A phenylalanine on a helix of the target, a PAS domain-containing protein, is the landmark of the site considered here: side chains from separate helices of a 65-residue minibinder close around its ring. All structures and binding outcomes that follow are computed rather than measured.

The target sequence is: MSNPEWLADAICFVERPAIASDMIAGVERRWEALKGGRSFPSRQDIDPFLFQPWLPYISIVELKDEPFRVFYRLVGTEVARFGQEDFSYKWLSETGWEPELKAANLEIYRRLRERRVPQFGLSRIEWEGQSDRVFEWGVFPLSNDGEAVSHCLSVDDFRSIAPRQSPLG

The starting binder is: MSFSPDFEEFAEIFIEALKELAGPEATESDYLFFLLNNDVPGAEEGTKTFLRINPIAFREYLRRQ

Binder helix 2 supplies most of the starting interface, reaching from the target's R43 and R73 across a nonpolar patch around L55 and L74. Helix 4 joins it at the phenylalanine, F49, while helix 1 leans on target Y89. Each step makes substitutions in the template, the best design so far.

If F33P and F34P are engineered into binder helix 2, the target is predicted to find it a looser partner. In the template, F33 lies against target P48, L55, I58 and L74, and F34 against L74, S88 and Y89. The variant cannot be placed reliably. Consecutive prolines remove both rings along with backbone hydrogen-bond donors, and may distort the helix.

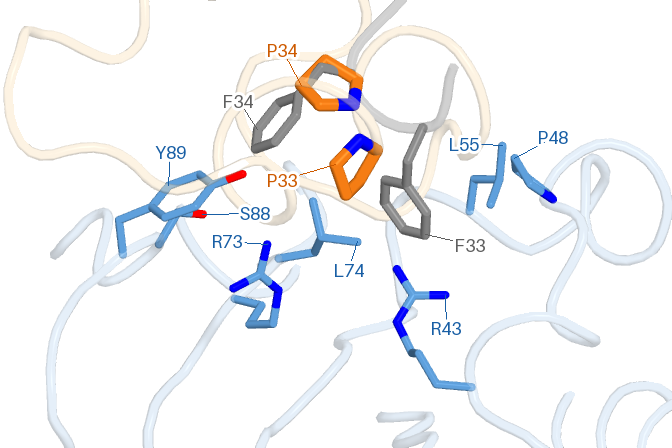
F33P and F34P are overlaid on the template's pose, with old side chains gray, new ones orange, and target residues including L55, L74 and Y89 blue. In every panel, a dashed line is a polar contact in that particular model; the description keeps to bonds found in a majority of the models.

The variant carrying F34S in helix 2 and R59P in helix 4 is modelled to bind less tightly than the template. Its position is uncertain. Serine offers little to replace the ring against target L74 and Y89, while proline cannot keep the arginine's salt bridge to target D47. Either loss could matter.

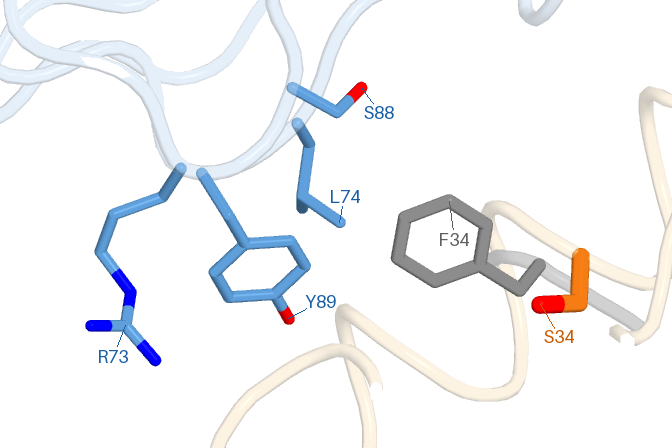
F34S is overlaid on the template's pose beside target L74, S88 and Y89.

In terms of predicted binding, N37Q with R59Y is a setback. Binder N37, on helix 2, touches target L55 and hydrogen-bonds to T77. Glutamine may carry that amide too far, and tyrosine lacks the charge that pairs with target D47, but no dependable complex emerges to test either idea.

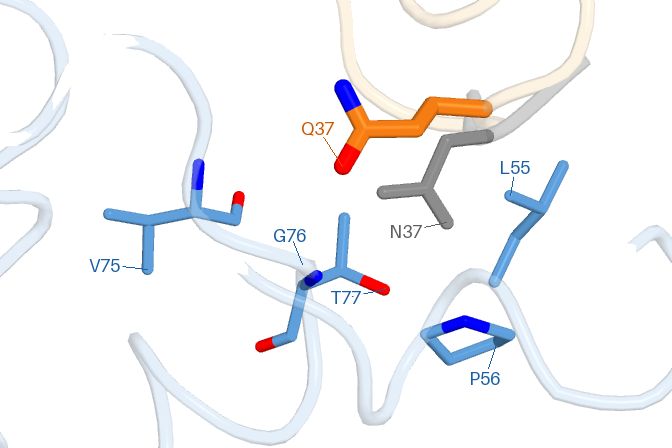
N37Q appears beside target L55, P56 and T77.

With F33M and P55A, computed binding is diminished. Methionine puts a flexible chain where a flat ring meets the nonpolar patch, and alanine trims the helix 4 proline resting on target F49. Poorer packing is plausible, although the variant's placement is unresolved.

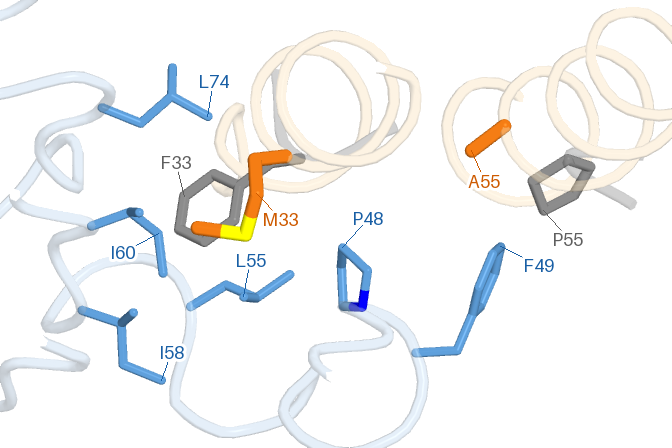
F33M and P55A are shown with target P48, F49, L55 and L74.

Given A22I, S29I and N37H, the binder is expected to be a looser partner. Binder S29, on helix 2, hydrogen-bonds to target R43 and the backbone of I46, which an isoleucine side chain cannot do. The other substitutions add bulk beside target Y89 and L55. Without a trustworthy pose, the cause stays open.

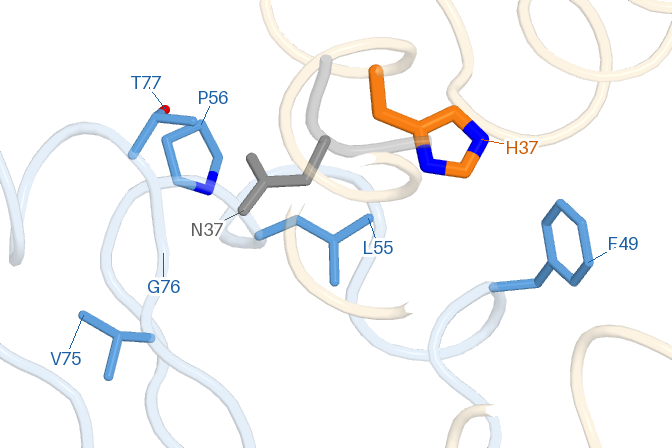
N37H is shown near target L55, G76 and T77.

The A22L and F34P variant is predicted to bind more tightly, and becomes the template. On helix 1, L22 rests against target R73 and Y89 and forms a backbone hydrogen bond to R73. P34 only grazes target L74 and Y89, but binder L18 and P41 now reach Y89, and binder L36 reaches target P48. This new packing may outweigh the lost ring. Proline at 34 is evidently tolerable here, which casts suspicion on F33P in the first step.

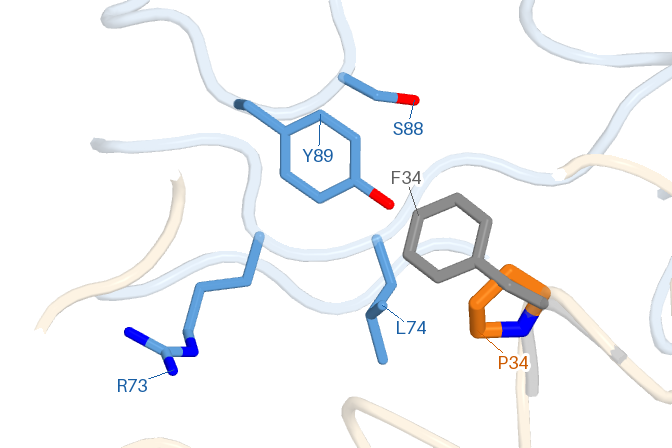
F34P is shown facing target L74, S88 and Y89.

For modelled binding, the combination of L22H, I56M and R59V is a large step backward. It replaces the leucine beside target R73 and Y89 with a more polar ring, alters the helix 4 side chains around target F49, and removes the charge facing D47. Any of these might explain why no settled pose is found.

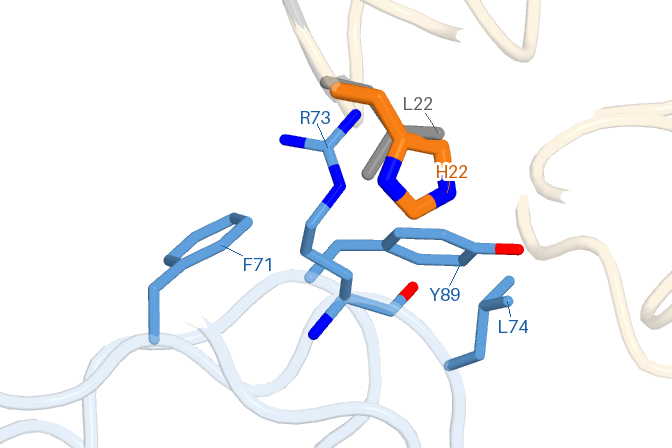
L22H is superimposed on the template's pose near target R73 and Y89.

In the E25D and N37A mutant, predicted binding is greatly diminished. In this template, the binder's loop residue E25 only brushes target R73, and N37 simply rests against target L55. Both side chains become shorter and the pose becomes unreliable, but such modest contacts do not explain so large a loss.

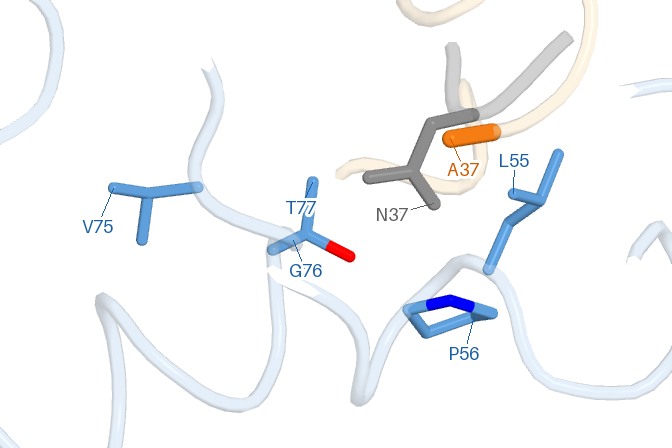
N37A is drawn with target L55, G76 and T77.

If F14M, P34Y and N37A are introduced together, the target is expected to find a far tighter partner, and all three pass into the template. Unlike the proline, Y34 hydrogen-bonds to target D86 and lies against S88. A37 keeps the contact with target L55 and adds a main-chain hydrogen bond to the backbone of T77, while M14, on helix 1, stays clear of the target as F14 does.

Elsewhere, binder D30, F33 and N38 gain packing against target R73, I60 and T77 respectively, as helix 1 largely lets go of Y89. Removing the proline and shrinking residue 37 may let helix 2 settle closer. Since N37A also features in the preceding loss, its value may depend on its companions.

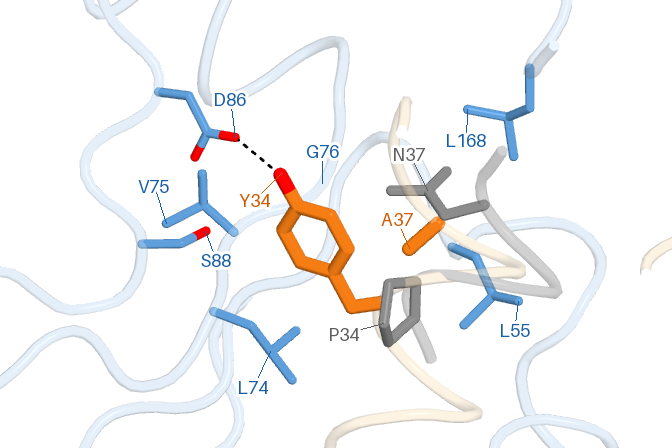
N37A and P34Y are shown among target L55, L74, D86 and S88.

The variant with L21E, L22A and A37N is computed to bind far less tightly than the template. Helix 1 loses leucines that now do little packing on the target, though they may support the binder's fold. Restoring asparagine at 37 could also hinder the close backbone approach to target T77. No reliable pose distinguishes these possibilities.

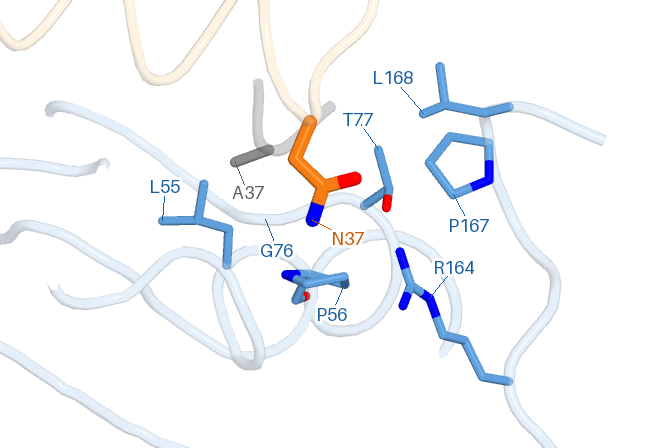
A37N appears near target L55, P56, T77 and R164.

In predicted affinity, E25D with A37E and the loop substitution A43I is a major setback. Binder D25 still only skims target R73, and residue 43 makes no lasting contact either way. E37 touches target L55 and P56 and forms a salt bridge with R164, but the backbone bond to T77 disappears. Binder N38 also loses its bond to target V75, and F33 its contact with target I58. Despite new contacts at binder S29 and D30, the longer side chain seems to unseat this end of the helix.

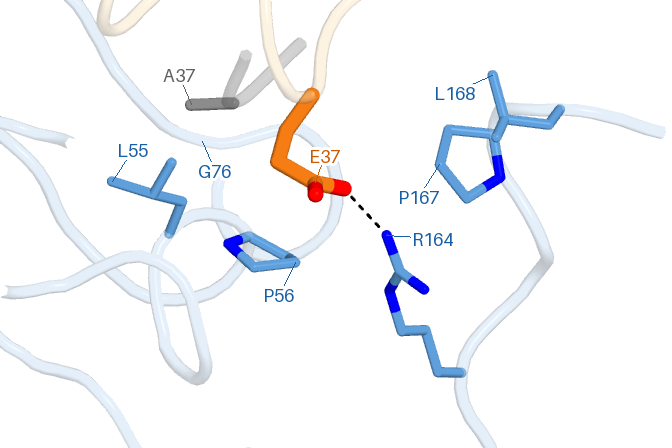
A37E is shown with target L55, P56 and R164.

With L22I and A37R, modelled binding is sharply diminished. Arginine is long and charged where alanine fits closely against target L55 and T77, and the branched isoleucine might disturb residue 22's backbone bond to target R73. Crowding at 37 would agree with the previous step, though this variant cannot be confidently positioned.

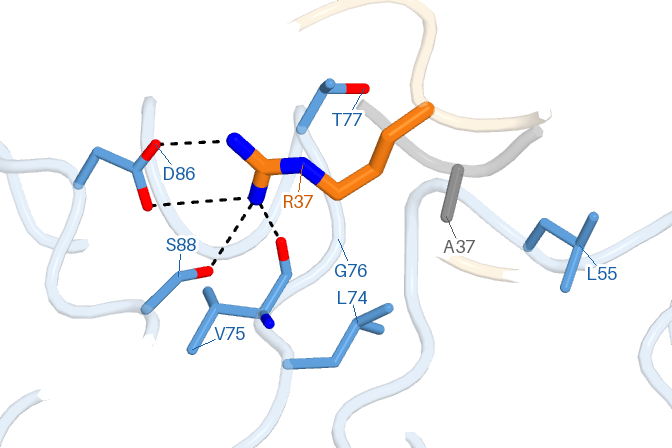
A37R is drawn among target L55, V75, T77 and D86.

Built with F33P, A37D and N38D, the binder is predicted to be a far looser partner. Proline removes a ring that now contacts target I46, P48, L55, I58, I60 and L74. In the loop after helix 2, N38 hydrogen-bonds to target D86 and the V75 backbone; aspartate lacks its donor group and could repel D86. A37D adds further charge beside target L55. The pose is unresolved, and each change could contribute.

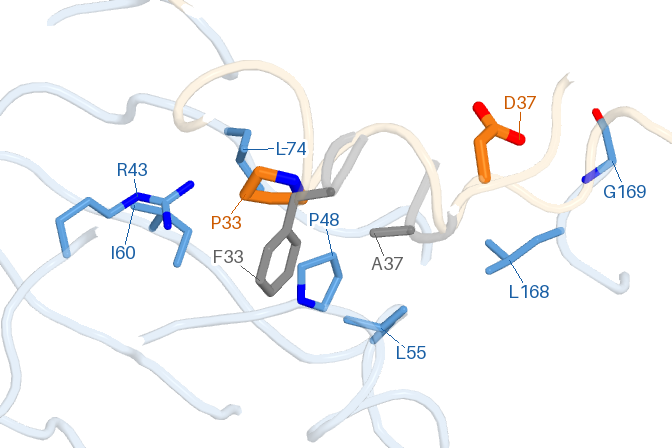
F33P and A37D are overlaid on the template's pose near target P48, L55, I60 and L74.

The G23W, D30T and D39S variant is expected to bind much less tightly than the template. Binder D30, on helix 2, forms salt bridges with target R43 and R73, whereas loop residues G23 and D39 have little or no contact. Losing that charge is a likely cause, but the variant has no clear placement, and tryptophan may also strain a loop suited to glycine.

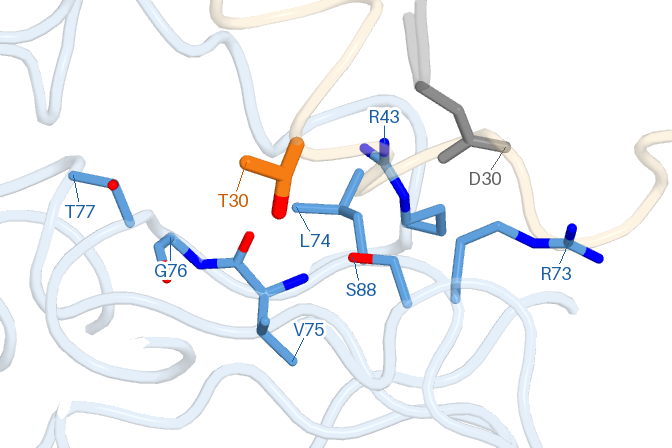
D30T is superimposed on the template's pose beside target R43 and R73.

In terms of computed binding, L32Q with D39E is a step backward. Binder L32, on helix 2, sits against target P48 and F49, which glutamine scarcely reaches. Residue 39 remains acidic and without a stable contact, so the loss probably reflects weaker nonpolar packing at 32.

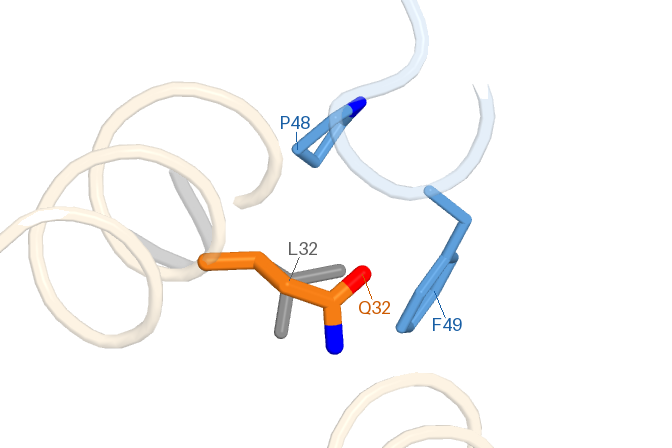
L32Q is shown beside target P48 and F49.

In the D39N and I53E mutant, predicted binding is enhanced, and both substitutions are kept. Binder N39 gains a hydrogen bond to target T77, although its neighbour N38 stops packing there. Residue 53, on helix 3, has no persistent contact before or after. The neutral amide can donate a hydrogen bond as aspartate cannot, a plausible advantage, but its effect is not separated from that of I53E.

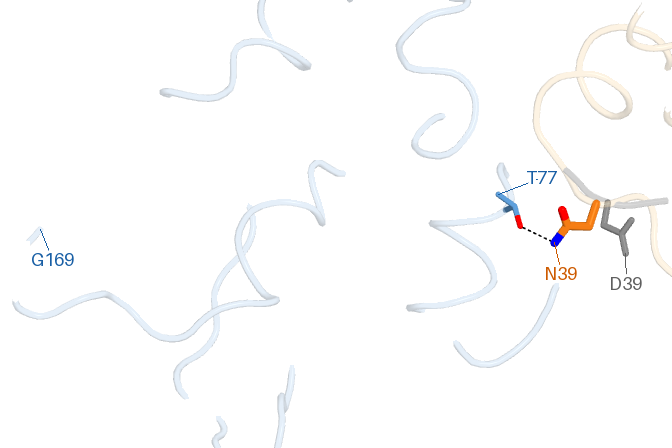
D39N is shown with target T77 and G169.

If E20H and G23A are engineered in, the target is predicted to find a much looser partner. Binder E20, on helix 1, has no regular contact, and G23 only grazes target Y89, so direct contacts do not account for the loss. The variant's pose is uncertain; the turn after helix 1 may need glycine's backbone freedom.

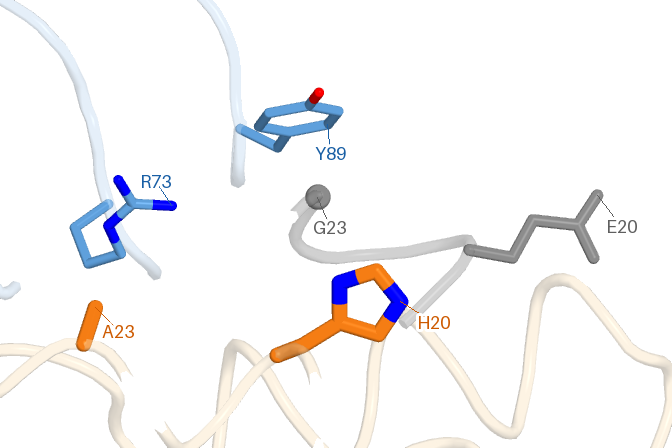
E20H and G23A are overlaid on the template's pose near target R73 and Y89.

The best design overall carries F14M, A22L, F34Y, N37A, D39N and I53E. It is predicted to bind far better than the start, through a confidently modelled interface.

Its sequence is: MSFSPDFEEFAEIMIEALKELLGPEATESDYLFYLLANNVPGAEEGTKTFLRENPIAFREYLRRQ

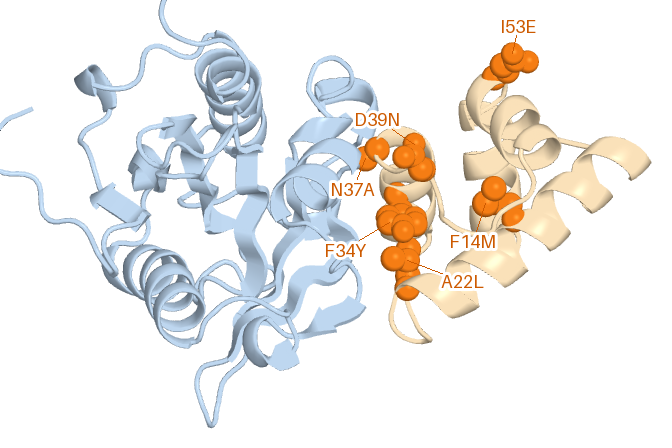
The final complex is shown with the target pale blue, the binder pale orange, and side chains that differ from the start as orange spheres.

The predictions favor a binder that lays helix 2 closely along this target. Binder F33 fills the nonpolar patch around target L55, I58 and L74, while the hydrophobic L32, L36, P55 and I56 of the binder surround target F49. Complementary polar groups flank this core: binder D30 pairs with target R43 and R73, binder S29 bonds to R43, and binder R59 pairs with target D47. At the far end of the helix, the favored arrangement is a small alanine at 37 against the backbone of target T77, a tyrosine at 34 reaching target D86, and neutral amides at 38 and 39 bonding to target V75, D86 and T77. Leucine at 22 adds a backbone bond to target R73.

Because every step combines substitutions, these individual preferences remain inferences. Taken together, the predictions argue against proline at binder position 33, bulk or charge at 37, a polar residue at 32, removal of the charges at 30 and 59, and replacement of the glycine at 23.